# Editing an antibody Fv against a putative bacterial acyl carrier protein

The target, a putative acyl carrier protein: MELHERLEALFREVFDDERLVLTDETTARDISKWDSLAHINLMFSLEQAFGVRFKGNELADMKNIGELKAFLQAQQLR

The starting Fv: VH: QVQLVQSGAEVKKPGSSVKVSCKASGGSFNIKLHHWVRQAPGQGLEWIGRIFPLFGEANYNQKFKGRATITADKSTSTAYMELSSLRSEDTAVYYCARDGEGYSRAAEYWGQGTLVTVSS VL: QIQLTQSPSSLSASVGDRVTITCSASSSVGFFYWYQQKPGKAPKAWIYYTDNLQSGVPSRFSGSGSGTDYTLTISSLQPEDFATYYCQQENGPSSTFGGGTKVEIK

Structure prediction before any mutation:
């Protein structure tokens, strides 16, 4: 399963929305269910799914899904 | 409360296979890592492998590659570990475990254990 | 894959003693954990991410380390602390446990 497909599946699960579609340009404002609690749940789910750990506000500071994918790809190359 | 309930004890002959189940309740199944760990009598803990149920992807300790198969059924929130070509040294208690909630990511929830005895 | 060597394999100590358990990895690890196990029971998560105590773990326990060398310390041993302690590492998709350290009375 490719990275984009994995992210889409995880987001659909976390936000309970089987129709959710991600693009590299997707932002938090594009997802209406993305409130403070959902953000925390998403952060922990990403950490378990991809074996990463976000420092401070790293996830909140990413502008879009494209930046998240770049972060995850960089973690797996190291 | 998260609970992990394992299938019952089994007595197996050498060369056969065993499949242990672990039904999760009281929490998320699909987006949490599930581990299998065994402990032979009087011995330490041995990590067998893990699965992330949403992706259906398992990873294994090299010692068990080729003999262990870890799967998950999302519809029943049940993880499985199958060990083939059993030998007497596979006699152990087999545990399933799930990673914790939130910030704490250690294997926080443990099943009751399943004794598998391999004898002729 | 990364091997963890715990030391000592067992120790005897008195209530009130300071106890130190070490865990050495064959190479640098990603994430590091400690577990407590009492006879006949499943292990309990004890310390996560090197030095963070799980909920309910007494403050007399501490963890430290980096790279390949990690330590669990009990500042003043109590009767309920007699157990076997296991270290665990995760690196990418792989994990291993140390061999365990049995802490006994006397």
């Amino acid at each position: 399963m490719e990275l984009h497909e994995r992210l889409e599946a995880l987001f659909r699960e976390v936000f309970d929305d089987e129709r959710l579609v991600l693009t590299d340009e997707t932002t938090a404002r594009d997802i209406s269910k993305w409130d403070s609690l959902a953000h925390i749940n998403l952060m922990f789910s990403l950490e378990q799914a991809f074996g990463v750990r976000f420092k401070g506000n790293e996830l909140a500071d990413m502008k879009n899904i494209g930046e998240l994918k770049a972060f995850l790809q960089a973690q797996q190359l190291r | 409360q998260v609970q992990l309930v394992q299938s019952g004890a089994e007595v197996k002959k050498p060369g056969s296979s065993v499949k242990v189940s672990c039904k999760a309740s009281g929490g998320s199944f699909n987006i949490k890592l599930h581990h299998w760990v065994r402990q032979a009598p009087g011995q330490g803990l041995e990590w067998i492998g893990r699965i992330f149920p949403l992706f259906g992807e398992a990873n294994y300790n090299q010692k068990f590659k080729g003999r262990a198969t870890i799967t998950a059924d999302k519809s029943t929130s049940t993880a499985y570990m199958e060990l083939s070509s059993l030998r007497s040294e596979d006699t152990a208690v087999y545990y399933c475990a799930r990673d914790g909630e939130g910030y704490s990511r250690a294997a926080e929830y443990w099943g009751q254990g399943t004794l598998v005895t391999v004898s002729s | 894959q990364i091997q963890l060597t715990q030391s000592p394999s067992s120790l005897s100590a008195s209530v009130g003693d300071r106890v130190t358990i070490t865990c050495s990895a064959s190479s640098s690890v990603g994430f590091f954990y400690w577990y407590q196990q009492k006879p006949g029971k499943a292990p309990k998560a004890w310390i996560y991410y090197t030095d963070n105590l799980q909920s309910g773990v007494p403050s007399r326990f501490s963890g430290s380390g980096s790279g390949t060398d990690y330590t669990l310390t009990i500042s003043s041993l109590q009767p309920e602390d007699f157990a076997t302690y296991y270290c665990q590492q995760e690196n990418g998709p792989s994990s291993t446990f140390g061999g365990g350290t049995k802490v006994e009375i006397k």

The site comprised two helical stretches of the target, Arg6 to Val14 and Ile40 to Phe50, and the loop residues Gly51 and Arg53. Binder residues carry H: (heavy chain) or L: (light chain), target residues have no prefix, and numbering is sequential along each chain. All structures were predicted, and all changes in binding were computed from them rather than measured. Each round began from the working design, the best found up to then.

Round 1. H:p.Tyr103Pro + H:p.Arg105Phe + H:p.Ala106Gly altered CDR-H3, where the tyrosine lay against Phe44, the arginine hydrogen-bonded to the Glu47 and Val52 backbones, and the alanine had no stable partner. The set was predicted to be neutral and was not kept. H:Pro103 only grazed Phe44, but H:Phe105 took up that packing, perhaps in compensation.

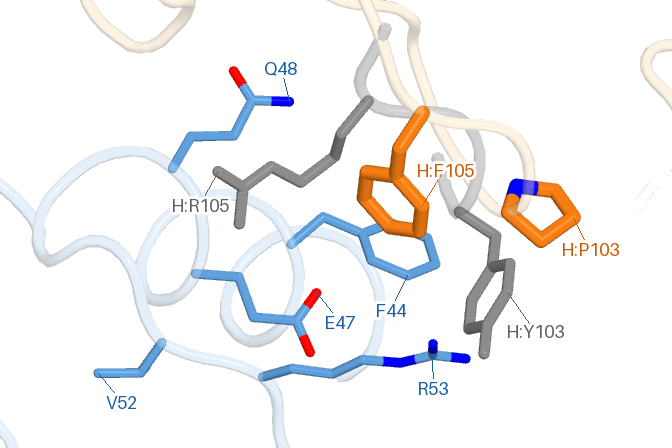
H:p.Arg105Phe + H:p.Tyr103Pro near Phe44, Glu47 and Val52, with old side chains gray, new ones orange and target residues blue. Only one of the repeated predictions is pictured each time, with dashes for its possible hydrogen bonds; the description keeps to bonds found in a majority of the models.

Round 2. H:p.Phe52His + H:p.Leu54Phe replaced a phenylalanine touching Leu10, Gln48 and Ala49, and a leucine touching Ala9, Leu10 and Glu13. The pair was predicted to be strongly deleterious. The pose shifted, H:His52 bonded to Ser45, and H:Leu33 lost its backbone bond to Gln48. H:Phe54 kept the leucine's partners, but added bulk or the more polar histidine may have unseated CDR-H2.

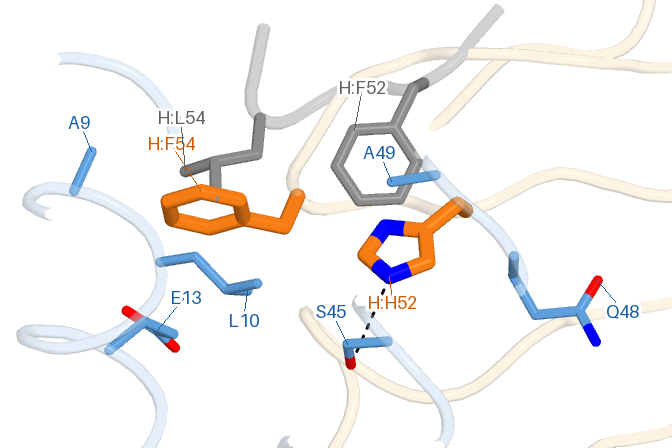
H:p.Leu54Phe + H:p.Phe52His with Leu10, Glu13, Ser45 and Gln48.

Round 3. H:p.Lys32Asn + H:p.Arg105Ser changed a lysine that grazed Gln48 and the arginine bonded to Glu47 and Val52. Predicted to be tolerated without gain, they were not retained. H:Asn32 still only brushed Gln48, H:Ser105 found no partner, and H:Tyr103 moved from Phe44 to Glu47. The arginine's bonds thus appeared dispensable.

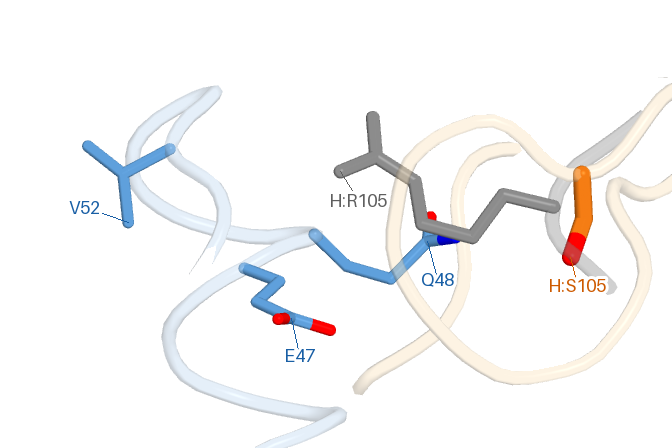
H:p.Arg105Ser with Glu47, Gln48 and Val52.

Round 4. H:p.Glu57Asp + L:p.Pro93Tyr shortened the acid paired with Arg6 and replaced a CDR-L3 proline lacking stable contacts. This was predicted to be beneficial and became the working design. The salt bridge survived, while L:Tyr93 lay against Phe50 and Gly51 and bonded to Gln76 and the Phe50 backbone. H:Arg50 and H:Asp99 gained bonds to Gln48, and H:Arg105 traded its backbone bonds for Phe44 packing. The broader interface plausibly explained the gain.

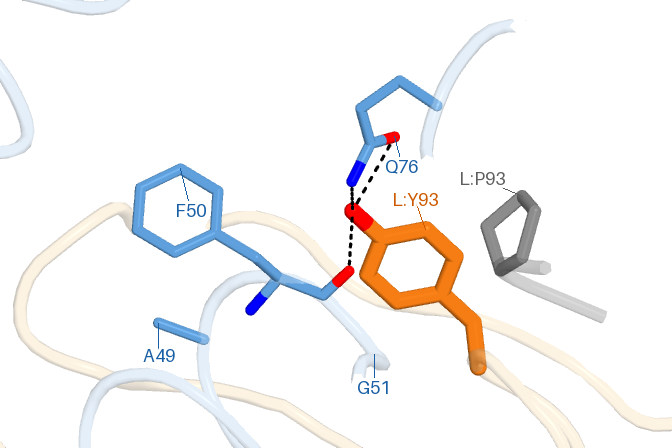
L:p.Pro93Tyr with Phe50, Gly51 and Gln76.

Round 5. H:p.Arg105Phe + L:p.Gly92Ser replaced the arginine, now against Phe44 and salt-bridged to Glu47, and a glycine skimming Gly51. The combination was expected to hurt. H:Phe105 covered Phe44, Glu47, Gln48 and Arg53, and L:Ser92 bonded to the Gly51 backbone. Losing the bridge and the hold of L:Tyr93 on Phe50 may have outweighed these additions.

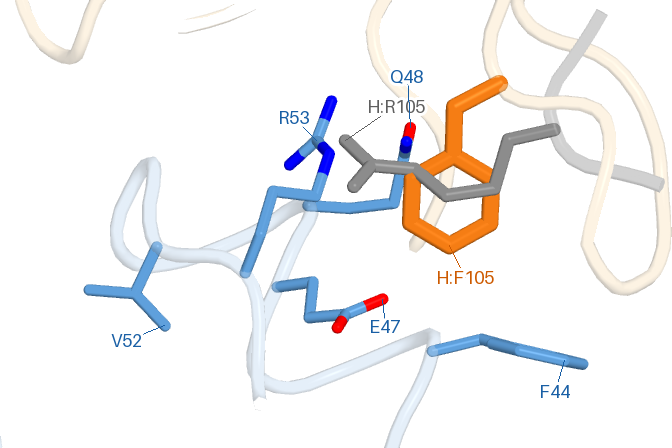
H:p.Arg105Phe with Phe44, Glu47, Gln48 and Arg53.

Round 6. H:p.Phe55Tyr + H:p.Arg105Asn + L:p.Tyr93Leu altered the ring lying on Arg6, Ala49 and Phe50, the Glu47-paired arginine, and the tyrosine beside Phe50. They were predicted to be damaging. H:Tyr55 bonded to the Arg6 backbone but left Ala49, and L:Leu93 scarcely reached the target. H:Asn105 bonded to Gln48 as H:Arg50 and H:Asp99 let go. The new bonds apparently did not repay the losses.

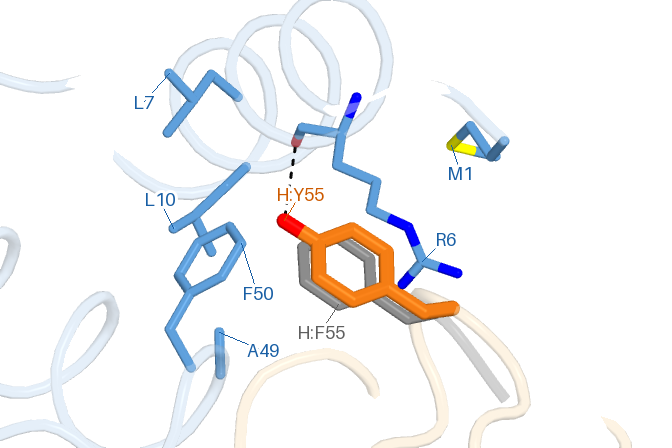
H:p.Phe55Tyr with Arg6, Ala49 and Phe50.

Round 7. H:p.Asp99Phe + H:p.Ser104Asp replaced an aspartate bonded to Gln48 and a serine without a regular partner. The pair was expected to help and was carried forward. H:Phe99 bonded to Gln48 through its backbone, H:Asp104 remained unengaged, and several contacts lapsed, including H:Tyr103 with Phe44. The contacts did not explain the improvement.

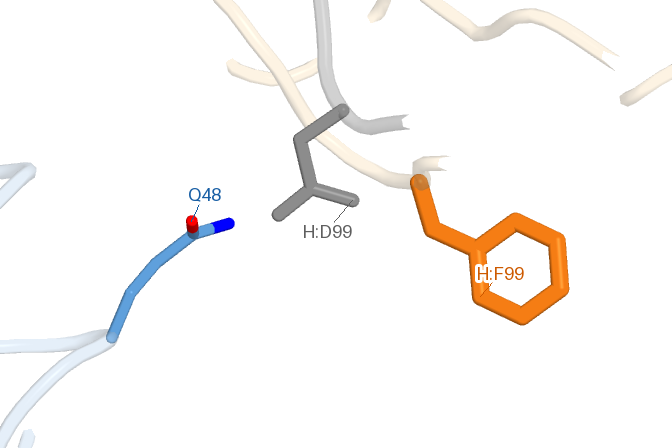
H:p.Asp99Phe with Gln48.

Round 8. H:p.Ile31Met + H:p.Phe55Trp changed the residues covering Leu10 and Glu13, and Arg6, Ala49 and Phe50, respectively. The result was predicted to be severely damaging. Both replacements kept those partners, and H:Trp55 added Met1 and a bond to the Arg6 backbone. However, H:Leu33 and H:Phe52 each lost a Gln48 contact, suggesting that the longer side chains displaced their neighbours.

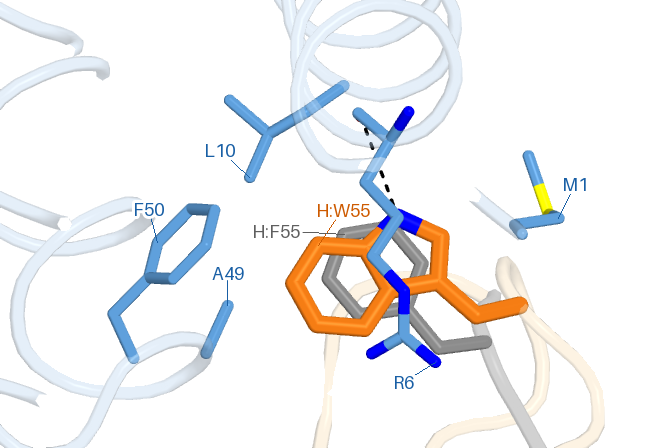
H:p.Phe55Trp with Met1, Arg6, Ala49 and Phe50.

Round 9. H:p.Lys32Asn + H:p.Ala58Thr replaced a lysine brushing Phe44 and Gln48 and an unengaged alanine. The effect was predicted to be neutral, so the working design stood. H:Asn32 gained a bond to Gln48 while H:Phe99 lost one, possibly an even exchange, and H:Tyr103 moved from Ile40 to Met43 and Glu47.

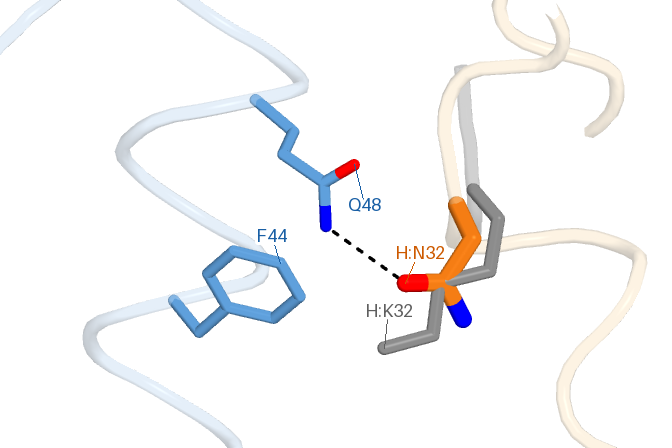
H:p.Lys32Asn with Phe44 and Gln48.

Round 10. H:p.Phe55Leu + H:p.Phe99Asn removed two phenylalanines, one spanning Arg6, Ala49 and Phe50, the other backbone-bonded to Gln48. This was predicted to be deleterious. H:Asn99 bonded to Gln48, but H:Leu55 reached only Arg6, and nearby packing against Ala9 and Leu10 loosened. Leucine was probably too small to span both helices.

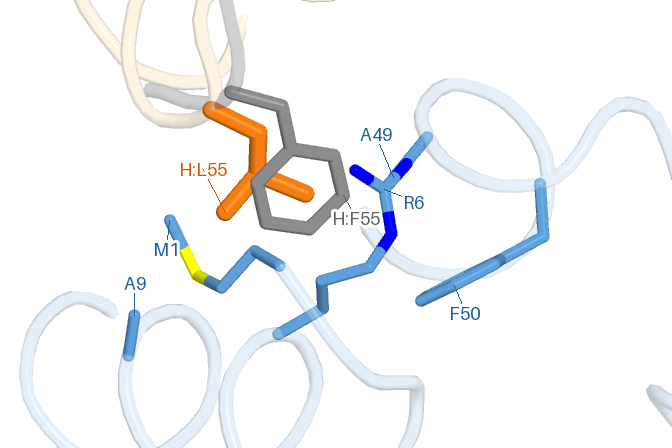
H:p.Phe55Leu with Arg6, Ala49 and Phe50.

Round 11. H:p.Phe55Gln + H:p.Tyr103Leu + H:p.Arg105His changed that same spanning ring, the tyrosine on Ile40, and the arginine on Phe44 and Glu47. Together they were expected to hurt greatly. The complex could not be modelled reliably, so no contacts were available to explain why.

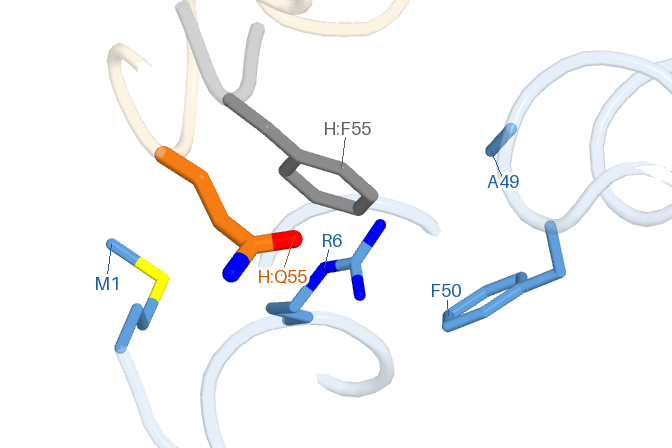
H:p.Phe55Gln with Arg6, Ala49 and Phe50.

Round 12. H:p.Leu54Pro + H:p.Phe99Ile + H:p.Tyr103His altered the leucine on Ala9, Leu10 and Glu13 and the residues meeting Gln48 and Ile40. They were predicted to be damaging. H:Ile99 rested on Gln48 and H:His103 on Phe44, but neither H:Pro54 nor H:Ile31 reached Leu10. A new bridge from H:Lys74 to Glu13 seemingly could not replace that nonpolar cover.

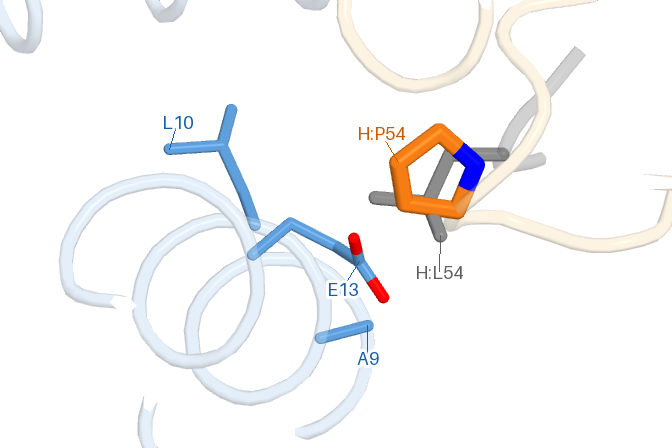
H:p.Leu54Pro with Ala9, Leu10 and Glu13.

Round 13. H:p.Lys32Asn + H:p.Arg105Asp + L:p.Phe31Trp replaced the lysine near Gln48, the arginine on Phe44 and Glu47, and a ring against Arg53. The set was predicted to be advantageous and entered the working design. H:Asn32 took over the Gln48 bond from H:Phe99, L:Trp31 stayed on Arg53, and H:Asp105 had no lasting contact. H:Glu101 now formed a salt bridge with Arg53, while H:Tyr103 gained Phe44 and a bond to Glu47. This rearrangement of CDR-H3 was a likely cause, although no single edit could be credited.

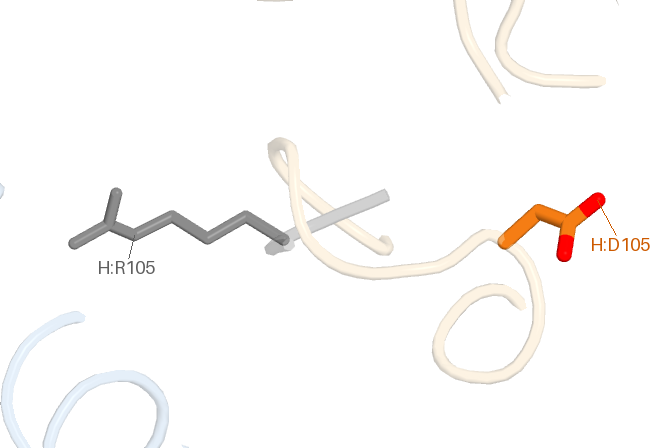
H:p.Arg105Asp, with the old binder laid onto the new pose and no target residue near enough to draw.

Round 14. H:p.Tyr103Pro + L:p.Glu90Asp + L:p.Gly92Ser changed the tyrosine on Ile40, Phe44 and Glu47, a glutamate bridged to Arg53, and the glycine skimming Gly51. These edits were expected to hurt. L:Ser92 bonded to Gly51, but H:Pro103 disengaged and the shorter L:Asp90 hardly reached Arg53. Proline had been tolerated in round 1, perhaps because the tyrosine then did less and H:Phe105 covered Phe44.

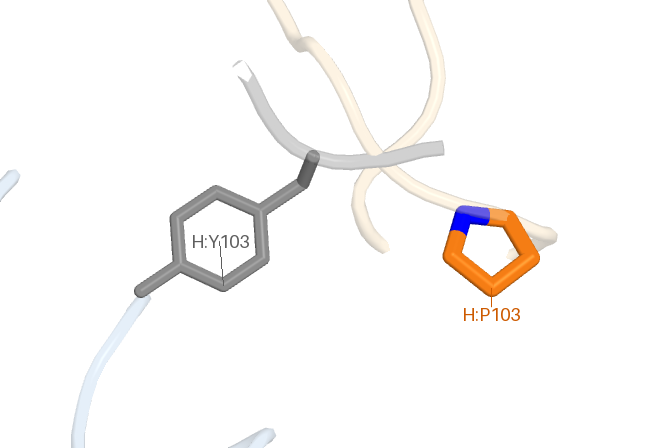
H:p.Tyr103Pro, with the old binder overlaid on the new pose and no target residue within drawing range.

Round 15. H:p.Leu54Val + H:p.Tyr103Phe trimmed the leucine over Leu10 and removed the hydroxyl from the tyrosine bonded to Glu47. The pair was predicted to be highly deleterious. H:Val54 kept Ala9 and Glu13 but missed Leu10, and H:Phe103 merely brushed Met43. Two conservative edits had apparently loosened separate parts of the interface at once.

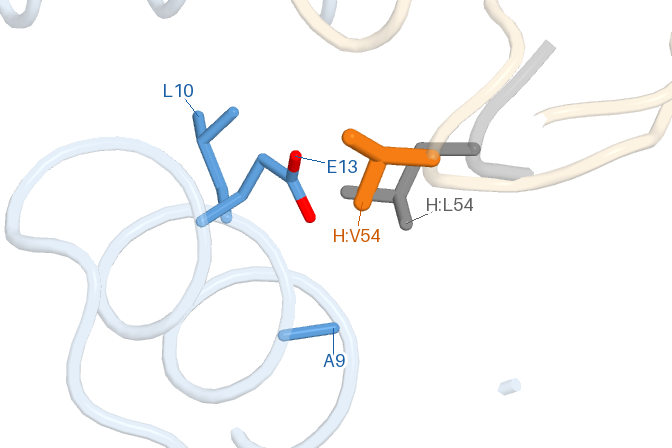
H:p.Leu54Val with Ala9, Leu10 and Glu13.

Round 16. H:p.Leu33Lys + H:p.Phe99Tyr replaced a leucine holding Gln48 by packing and a backbone bond, and a ring now just grazing Phe44. They were predicted to be very damaging. H:Lys33 preserved both contacts and H:Tyr99 also met Gln48, but H:Phe52 left Leu10 and the bridge from H:Glu101 to Arg53 broke. Burying a charge or crowding Gln48 might have been responsible.

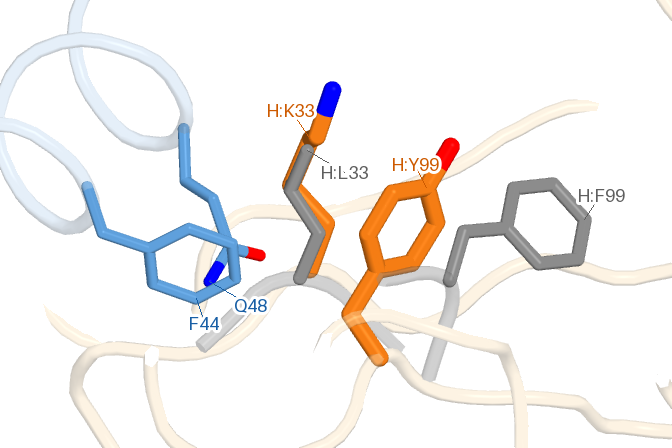
H:p.Leu33Lys + H:p.Phe99Tyr with Phe44 and Gln48.

Round 17. H:p.Asn32Tyr + H:p.Glu101Gln + H:p.Tyr103Phe altered polar partners of Gln48, Arg53 and Glu47, respectively. The outcome was predicted to be deleterious. All three polar links disappeared: H:Tyr32 only skimmed Gln48, H:Gln101 turned to Phe44, and H:Phe103 again just reached Met43. The repetition suggested that the hydroxyl had helped seat this ring.

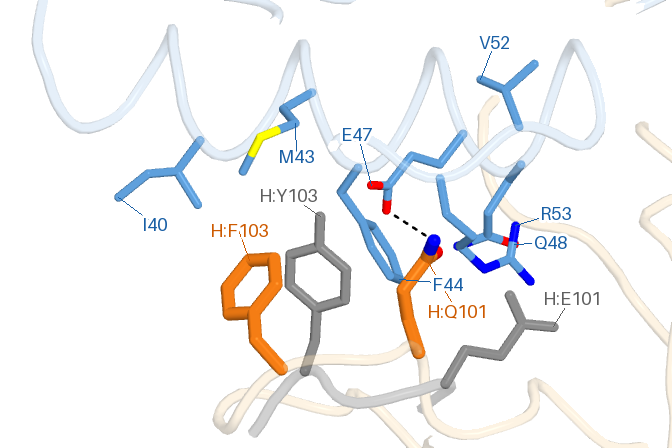
H:p.Tyr103Phe + H:p.Glu101Gln near Met43, Phe44, Glu47 and Arg53, with the old binder laid onto the new pose.

Round 18. H:p.Phe55Asp + H:p.Asp57Tyr + H:p.Phe99Glu changed the ring on Arg6, Ala49 and Phe50, the acid paired with Arg6, and the ring near Phe44. The set was expected to hurt substantially. H:Asp55 took over the salt bridge and H:Tyr57 leaned on Arg6, but neither covered Ala49 or Phe50. H:Glu99 grazed Gln48, H:Asn32 lost its bond there, and H:Ile31 left Leu10 and Glu13. Charge pairing seemed a poor substitute for nonpolar packing.

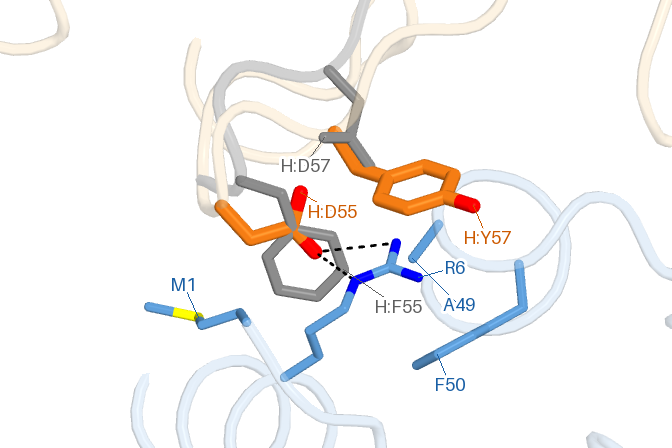
H:p.Phe55Asp + H:p.Asp57Tyr with Arg6, Ala49 and Phe50.

The best design overall came from round 13 and carried H:p.Lys32Asn + H:p.Glu57Asp + H:p.Asp99Phe + H:p.Ser104Asp + H:p.Arg105Asp + L:p.Phe31Trp + L:p.Pro93Tyr. Its interface was modelled with confidence, and it was predicted to bind far better than the starting Fv.

The final sequence: VH: QVQLVQSGAEVKKPGSSVKVSCKASGGSFNINLHHWVRQAPGQGLEWIGRIFPLFGDANYNQKFKGRATITADKSTSTAYMELSSLRSEDTAVYYCARFGEGYDDAAEYWGQGTLVTVSS VL: QIQLTQSPSSLSASVGDRVTITCSASSSVGWFYWYQQKPGKAPKAWIYYTDNLQSGVPSRFSGSGSGTDYTLTISSLQPEDFATYYCQQENGYSSTFGGGTKVEIK

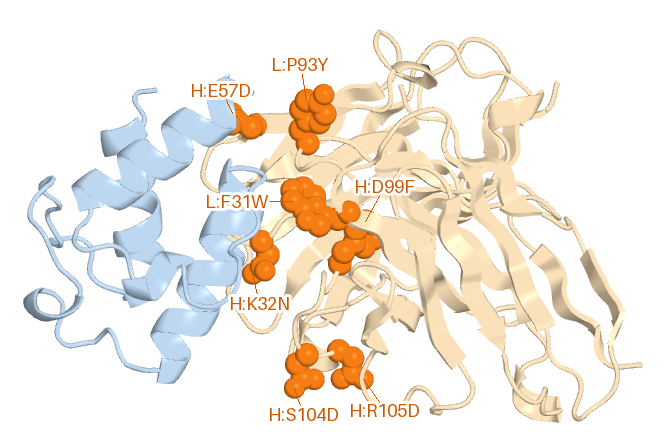
The whole final complex, with the target pale blue, the binder pale orange and side chains differing from the start as orange spheres.

The predictions favored a closely fitted nonpolar patch: H:Ile31, H:Phe52 and H:Leu54 around Leu10, and H:Phe55 across Arg6, Ala49 and Phe50. Around it, they favored hydrogen bonds from H:Asn30 to Glu13 and from H:Asn32 and the H:Leu33 backbone to Gln48, with H:Tyr103 bonding to Glu47 and joining H:Ala107 on Phe44. The target's arginines suited acids and rings: H:Asp57 paired with Arg6, while H:Glu101, L:Glu90, L:Trp31 and L:Tyr49 surrounded Arg53. Position H:105 needed no direct contact, and L:Tyr93 was no longer among the main contacts at the end.

The predictions disfavored replacing H:Phe55, resizing H:Leu54, placing a charge at H:33, and removing the H:Tyr103 hydroxyl once that residue engaged Glu47, although each lesson was inferred from combined edits. Above all, they favored keeping Leu10 covered, since every variant that lost packing there fared worse, whatever contacts it gained.